A serine on a helix, flanked by glycine and alanine, marked the site at which an antibody Fv was modelled against a bacterial ACT domain-containing protein. A second helical stretch contributed acidic side chains and an isoleucine, and loops completed the surface. All structures and effects on binding described here came from prediction and are at best plausible estimates, since nothing was measured.

The target sequence was: MALFTMQVSLPDRPGSLGMLASAIGSAGADIRGLEVLKSEGGTGYDQITVAVPGTDPSDLVEILNSIGGVEVLSIEPVAN

The starting design was: VH: EVQLQQSGAELVKPGASVKLSCTASGFTAPIDYSHWVKQRPEQGLEWIGRIILNIGSTKYDPKFQGKATITADTSSNSAYLQLSSLTSEDTAVYYCSRSETALNVDYWGQGTLVTVSA VL: DIQMTQSPSSLSASLGGKVTITCKASQDIDEILAWYQHKPGKGPRLLIHYADRLEPGIPSRFSGSGSGRDYSFSISNLEPEDIATYYCLQLDDGYTFGGGTKLEIK

Structure prediction before any mutation:
Amino acid sequence: MALFTMQVSLPDRPGSLGMLASAIGSAGADIRGLEVLKSEGGTGYDQITVAVPGTDPSDLVEILNSIGGVEVLSIEPVAN
Amino acid sequence: EVQLQQSGAELVKPGASVKLSCTASGFTAPIDYSHWVKQRPEQGLEWIGRIILNIGSTKYDPKFQGKATITADTSSNSAYLQLSSLTSEDTAVYYCSRSETALNVDYWGQGTLVTVSA
Amino acid sequence: DIQMTQSPSSLSASLGGKVTITCKASQDIDEILAWYQHKPGKGPRLLIHYADRLEPGIPSRFSGSGSGRDYSFSISNLEPEDIATYYCLQLDDGYTFGGGTKLEIK
Repeated sequence: MALFTMQVSLPDRPGSLGMLASAIGSAGADIRGLEVLKSEGGTGYDQITVAVPGTDPSDLVEILNSIGGVEVLSIEPVAN
Repeated sequence: EVQLQQSGAELVKPGASVKLSCTASGFTAPIDYSHWVKQRPEQGLEWIGRIILNIGSTKYDPKFQGKATITADTSSNSAYLQLSSLTSEDTAVYYCSRSETALNVDYWGQGTLVTVSA
Repeated sequence: DIQMTQSPSSLSASLGGKVTITCKASQDIDEILAWYQHKPGKGPRLLIHYADRLEPGIPSRFSGSGSGRDYSFSISNLEPEDIATYYCLQLDDGYTFGGGTKLEIK
């Protein structure tokens, strides 16, 4: 697995983070850290550190972006 | 109860194409993976590729790039494997599988025999 | 690509005995490894996932262990129904089967 840090926007309502975490798990990724950044206009912004199978997070990004109200804003490898 | 039903055996000529089907019943998942696996006579299992049905995203083992095309039809809960430019090396049993996560391959079909013969 | 080296390719054992099969990965796969039983005319059957987690309904005489690159699978108290070919599968980076182990009971 390889470590990535991503920033994600999601609906700011009960259950949104749980749904996001379930989708991350279905992609085979393991959540290693989470930081709530802000909430504005009904949209929440989180920074999530994930361990992703292999070295290519493209499946994870496609899966998360397929969820209504969810957008992966950035994803970067964790530096050495 | 999850059941995967694969299409029947195929006898085809070299150079042709064939399309195999796999239909699941009793399986639903928010993220839905379908895999295809090849087994040549008296050989081991080889992973061909997979599709995420609800997204259409595919990945293939490099060995099968250009040989195999995996598609899906979410309305019939089905996945398909198309094999092109058939040769004797393509004579095998082809298995489908379904899972709800990238880290498991849980449910399997019965296999479909493809025989490539002049 | 992750390569999986499974050993032995075949083995023969007595009823009631124990066998051990190994898989070695070309890199650390973080225990993301499964074991399958395969009998002719049937689809593969998942026995163990995450290296050592027994699937529901699988008898406890099947077991798995390992970490890093080195993994083992054992069947104790061998029964006639255990005649099959067994495969490991790594799922950490793509999907790679081991070469298989054909088990016969004498």

Residues were numbered sequentially along each chain rather than by an antibody convention. Each candidate was made by swapping residues in the template, the best design up to that point, and was compared with it.

The first candidate carried heavy-chain R50P, in CDR-H2, where the arginine formed a salt bridge with target D59. Binding was expected to decrease relative to the template. Proline made no stable contact, and heavy-chain Y33 stopped resting against target S26. Loss of the charge pair was the likely cause, although proline may also have strained the backbone.

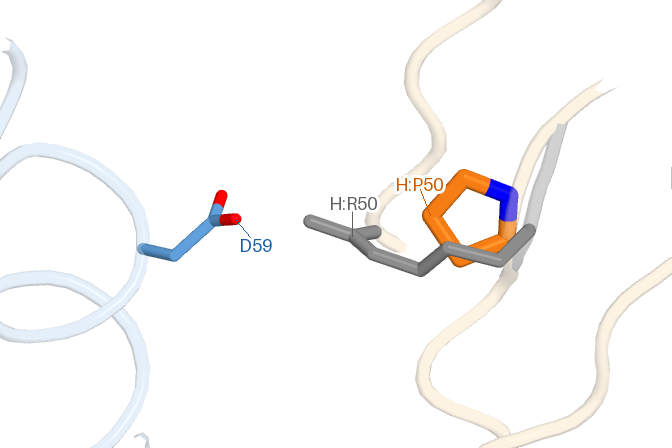
Heavy-chain R50P is shown near target D59, with the old side chain in gray, the new one in orange and target residues in blue. Here and below, any dashes link polar atoms that lie close in one sampled model; the text counts only contacts that most of the models share.

Heavy-chain I31E replaced a CDR-H1 isoleucine that lay against target S26 and I63. The predicted affinity showed a steep decline. The complex could not be modelled reliably, so no new contacts could be assigned. A carboxylate would plausibly be costly to bury beside I63, particularly on a surface that was already acidic.

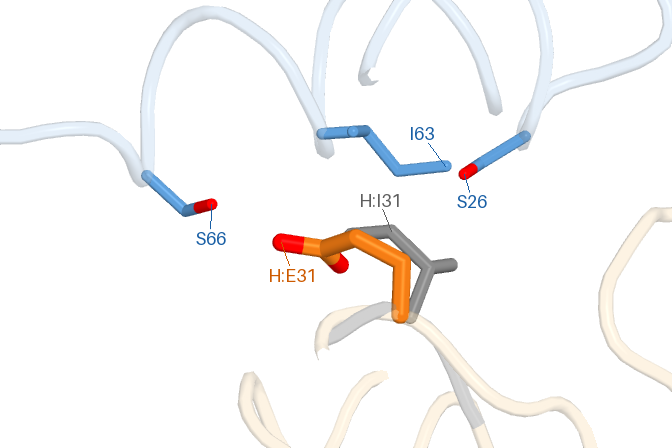
Heavy-chain I31E is shown with target S26, I63 and S66.

Heavy-chain R50V put a small, branched side chain in place of the arginine paired with target D59. Predicted affinity for the target was reduced. Valine formed no lasting contact. Because it lacks the backbone constraints of proline, the result pointed to the missing salt bridge as the shared explanation.

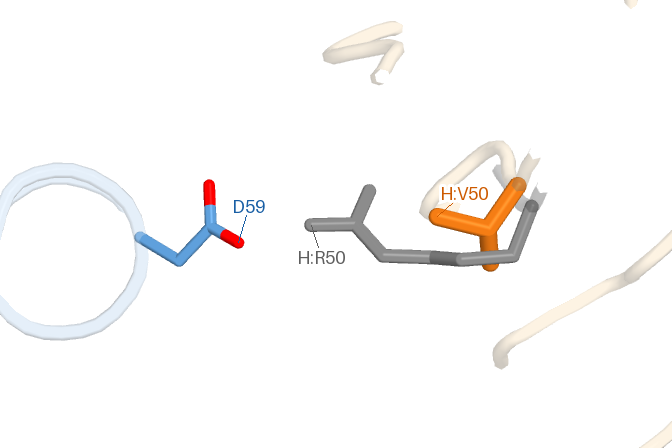
Heavy-chain R50V is shown with target D59.

In CDR-L3, light-chain D92Q altered a residue whose backbone was hydrogen-bonded to that of target G54. Once this swap was made, the modelled interaction was strengthened, and the candidate became the template. Glutamine kept the backbone bond, while heavy-chain L103 gained contact with target P53. Removing a negative charge may have let the loops settle closer to the acidic target.

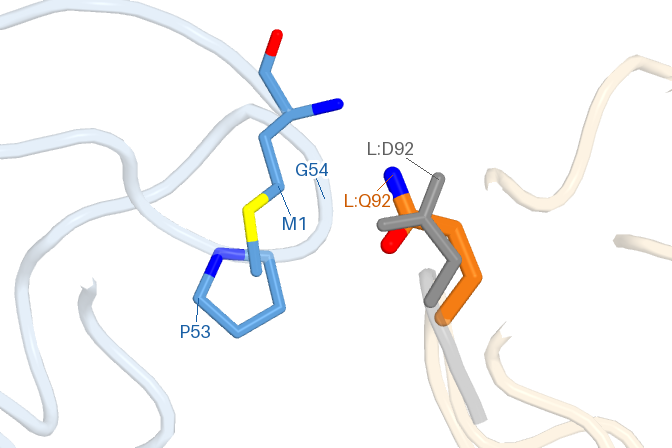
Light-chain D92Q is shown with target M1, P53 and G54.

Heavy-chain I31N introduced a neutral amide where isoleucine met target S26 and I63. The resulting interface was predicted to bind worse. Asparagine only grazed those residues. Heavy-chain K59 gained a salt bridge with target D56, but heavy-chain I55 lost touch with target S66, and the backbone of heavy-chain E100 lost a hydrogen bond that it made to target S26 in the template. Even without a charge, a polar group seemed a poor substitute for the hydrophobic one.

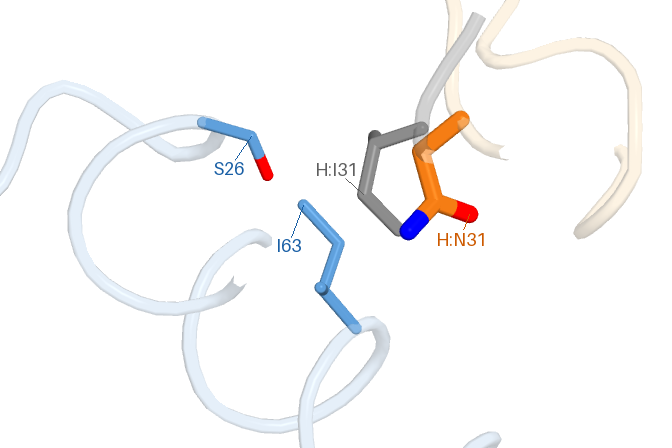
Heavy-chain I31N is shown with target S26 and I63.

Heavy-chain T101A trimmed a CDR-H3 threonine that had only marginal contact with target G25 and S26. The candidate was judged likely to bind about as well as the template, which was retained. Alanine still brushed S26, suggesting that the threonine hydroxyl and methyl groups had contributed little.

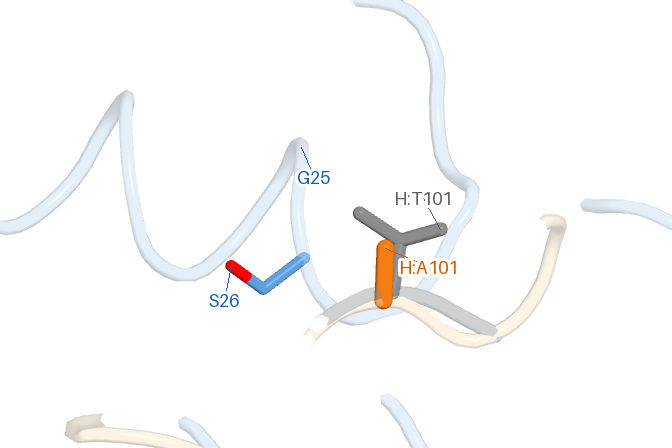
Heavy-chain T101A is shown with target G25 and S26.

With heavy-chain I31R, a long, basic side chain replaced the isoleucine lying on target S26 and I63. Binding was expected to weaken. Arginine retained both contacts and reached target A23, yet the backbone bond from heavy-chain E100 to S26 disappeared. Acidic, neutral polar and basic replacements had thus all fallen short, consistent with a patch that preferred a compact hydrocarbon to a wider reach.

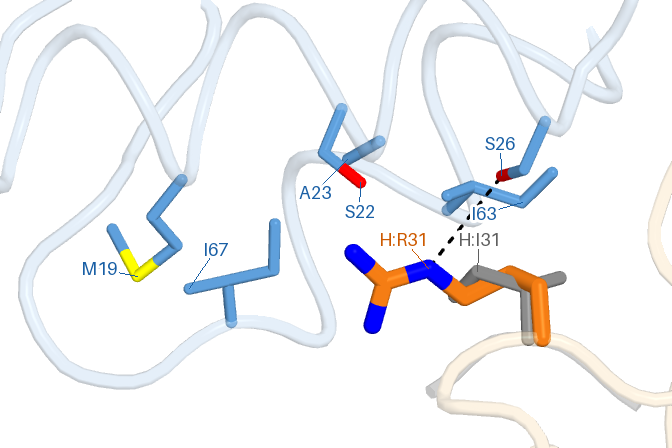
Heavy-chain I31R is shown with target M19, S22, A23, S26, I63 and I67.

Heavy-chain I55S shortened a CDR-H2 residue that spanned target E62, I63 and S66. The computed affinity fell far below that of the template. Serine kept only a faint contact with E62. Isoleucine had probably shielded this face of the helix from water, which a small hydroxyl side chain could not do.

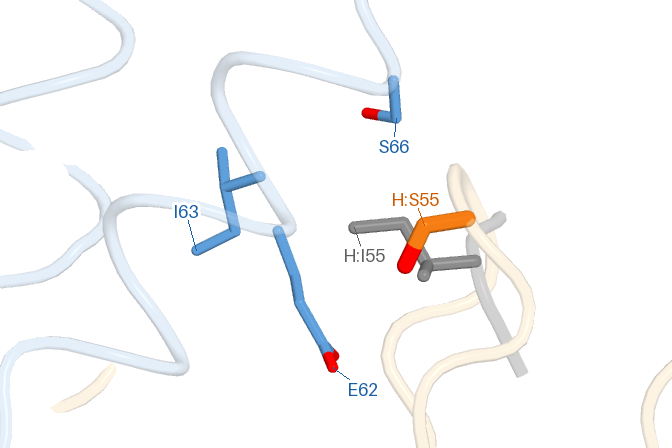
Heavy-chain I55S is shown with target E62, I63 and S66.

Heavy-chain Y33H exchanged one aromatic ring for another in CDR-H1, where tyrosine was hydrogen-bonded to the backbone of target S26. Predicted affinity was sharply reduced. Histidine scarcely reached S26, and heavy-chain I55 lost its contact with target S66. The shorter side chain presumably could not place a donor where the tyrosine hydroxyl had been.

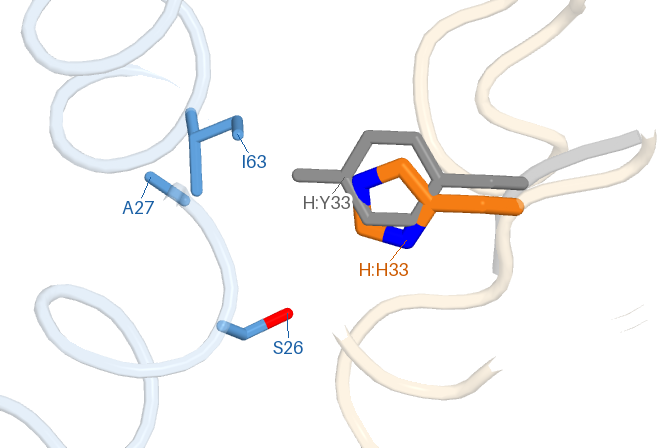
Heavy-chain Y33H is shown with target S26, A27 and I63.

The next candidate combined heavy-chain Y33L and K59R, changing the tyrosine bonded to the target S26 backbone and a CDR-H2 lysine salt-bridged to target D59. Together they severely undermined the predicted interaction. No dependable arrangement of the complex emerged. Leucine could not supply the hydrogen bond, which fitted the histidine result, but the effect of the arginine could not be separated from it.

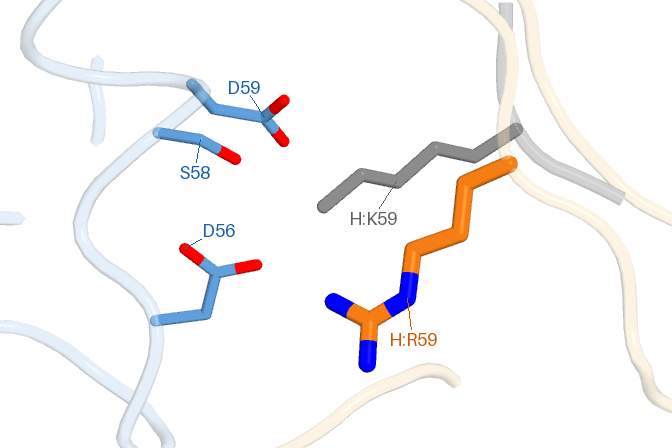
Heavy-chain K59R is shown with target D56, S58 and D59.

Heavy-chain Y33Q was paired with heavy-chain T101H, replacing the same hydrogen-bonding tyrosine and the threonine that skimmed target G25 and S26. This interface was modelled as binding less well. Glutamine made no persistent contact, whereas histidine lay against S26. In the heavy chain, P30 reached target A23, I52 and S57 moved from target I63 and E62, respectively, to target D59, and I55 left target S66. The binder appeared to have shifted, perhaps for want of the tyrosine, although neither swap was tested alone.

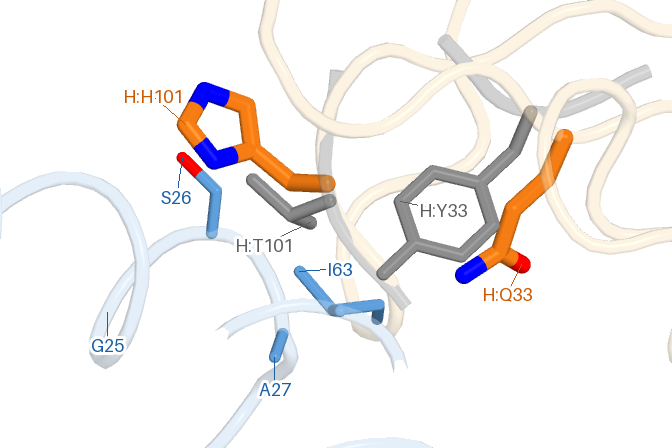
Heavy-chain T101H and Y33Q are shown with target G25, S26, A27 and I63.

Heavy-chain D32L and light-chain Q92Y were then introduced together. The CDR-H1 aspartate had no regular partner on the target, and the glutamine made the backbone bond to target G54. The candidate was predicted to bind more avidly and became the template. Leucine likewise stayed clear of the target. Tyrosine preserved the G54 bond, lay across target M1, P53 and G54, and hydrogen-bonded to the M1 backbone, although the bond from heavy-chain E100 to target S26 was lost. The broad ring offered the more visible explanation, but removal of the aspartate's charge could also have helped.

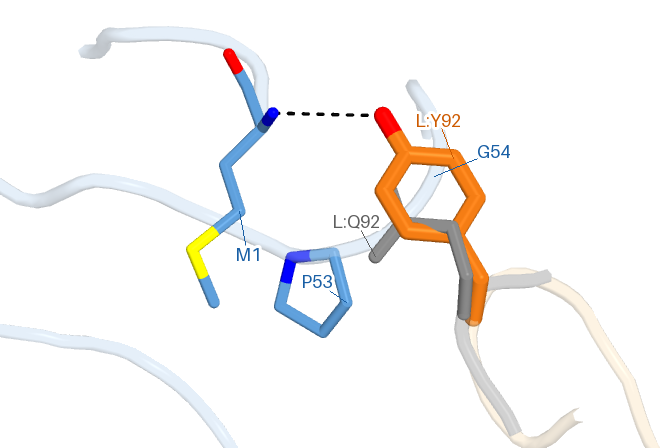
Light-chain Q92Y is shown with target M1, P53 and G54.

Heavy-chain S57K lengthened a CDR-H2 residue that was hydrogen-bonded to target E62. Binding was expected to increase, and the swap was carried forward. Lysine lay along target D59 and E62, formed salt bridges with both and hydrogen-bonded to target S58. In the heavy chain, I31 reached target A23, I52 reached target D59, and E100 recovered its bond to target S26, while I55 lost target I63 and K59 lost its salt bridge. A flexible cation between neighbouring carboxylates apparently outweighed those losses.

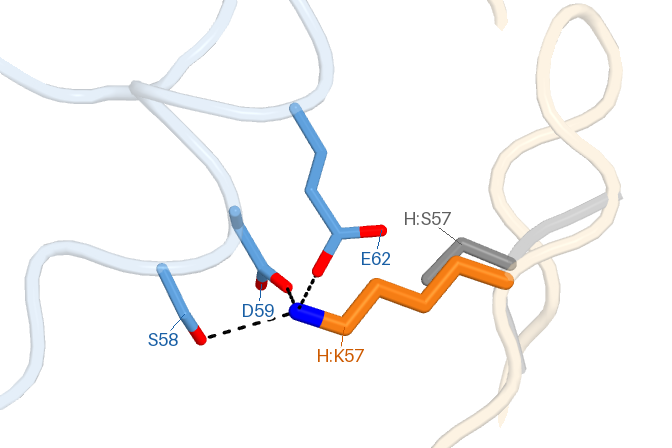
Heavy-chain S57K is shown with target S58, D59 and E62.

Heavy-chain R50Y placed an aromatic residue at the position salt-bridged to target D59. The prediction was a large decline from the template. Tyrosine did hydrogen-bond to D59, but heavy-chain Y33 no longer rested on target S26. Together with the proline and valine results, this suggested that the position needed a positive charge, for which a neutral hydrogen bond was no replacement.

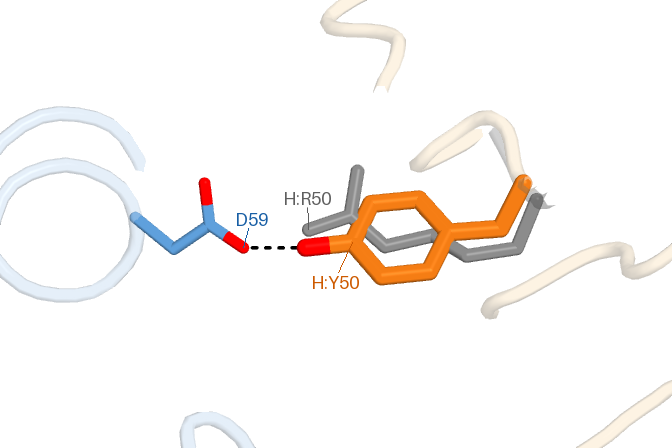
Heavy-chain R50Y is shown with target D59.

Light-chain D30G removed a CDR-L1 side chain that lightly touched target M1. Predicted affinity was essentially unchanged, and the template was kept. Glycine had no consistent contact with the target, so the aspartate at this edge of the interface had probably been dispensable.

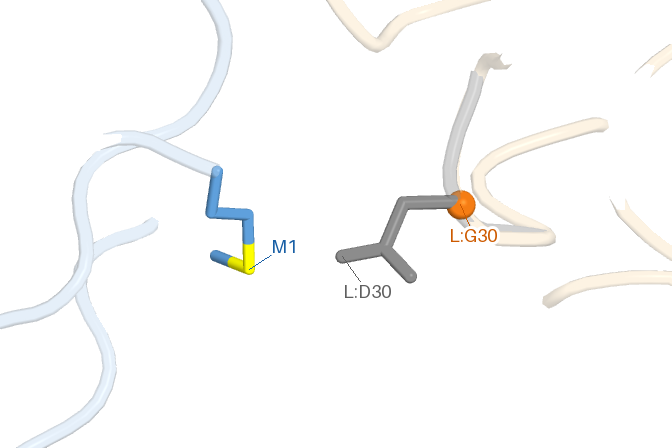
Light-chain D30G is shown with target M1.

Heavy-chain A102H enlarged a CDR-H3 residue that sat against target A27 and shared a backbone hydrogen bond with target S26. The modelled interaction was greatly weakened. Histidine kept that bond but contacted target G28 instead of A27. Heavy-chain I31 lost target A23, and the hydrogen bond to the target M1 backbone passed from light-chain Y92 to light-chain D30. Where the main chains approached so closely, a ring probably could not fit without displacing the binder.

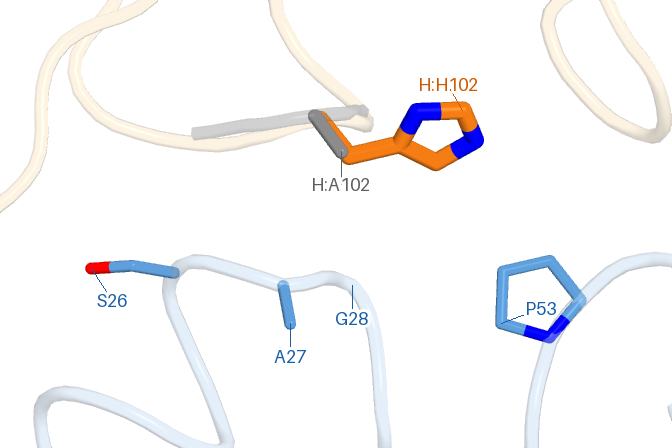
Heavy-chain A102H is shown with target S26, A27, G28 and P53.

Heavy-chain K57S and light-chain D30S were combined, replacing the lysine that engaged target S58, D59 and E62 and the aspartate that grazed target M1. The interface was predicted to bind more weakly. The light-chain serine still grazed M1, and the heavy-chain serine hydrogen-bonded to E62. In the heavy chain, I55 regained target I63 and S66 and K59 its salt bridge, while I52 lost target D59 and E100 its bond to target S26. Loss of the lysine was the likelier cause, since S57K alone had helped and light-chain position 30 had tolerated glycine.

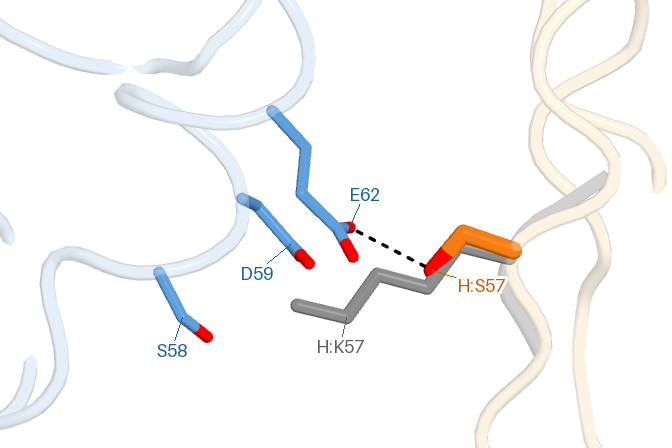
Heavy-chain K57S is shown with target S58, D59 and E62.

The best design overall was therefore the template established by S57K, which differed from the start by heavy-chain D32L and S57K and light-chain D92Y. It was predicted to bind far better than the starting design, with a confidently modelled interface.

Its sequence was: VH: EVQLQQSGAELVKPGASVKLSCTASGFTAPILYSHWVKQRPEQGLEWIGRIILNIGKTKYDPKFQGKATITADTSSNSAYLQLSSLTSEDTAVYYCSRSETALNVDYWGQGTLVTVSA VL: DIQMTQSPSSLSASLGGKVTITCKASQDIDEILAWYQHKPGKGPRLLIHYADRLEPGIPSRFSGSGSGRDYSFSISNLEPEDIATYYCLQLYDGYTFGGGTKLEIK

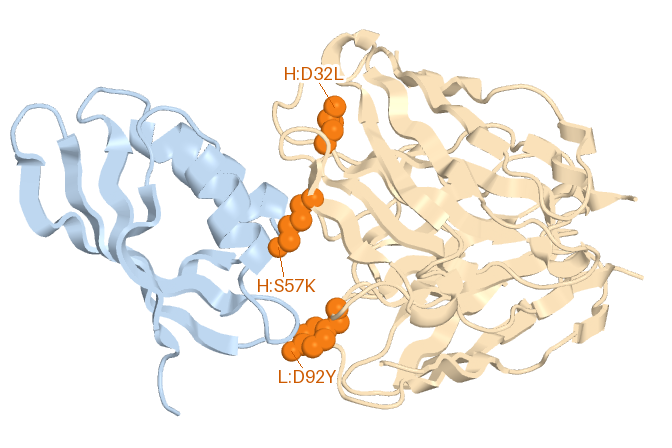
The whole final complex is shown with the target in pale blue, the binder in pale orange and the side chains that differ from the start as orange spheres.

Taken together, the predictions favored a binder that gave each part of the site its own chemistry. Around target S26, they favored the hydrogen bond from heavy-chain Y33 and a small residue at heavy-chain position 102, where the backbones met. The helical surface around target A23, E62 and I63 suited hydrophobic side chains, with isoleucine preferred at heavy-chain positions 31 and 55. Target D59 and E62 called for positive charge, supplied by heavy-chain R50 and K57. At target M1, P53 and G54, the favored design carried tyrosine at light-chain position 92, though this arrived together with heavy-chain D32L.

Heavy-chain position 101 and light-chain position 30 tolerated smaller residues with no predicted gain. The changes to avoid, on these predictions, were polar or charged side chains at heavy-chain position 31, a small polar residue at 55, loss of the tyrosine at 33, bulk at 102, and neutral replacements for the cations at 50 and 57.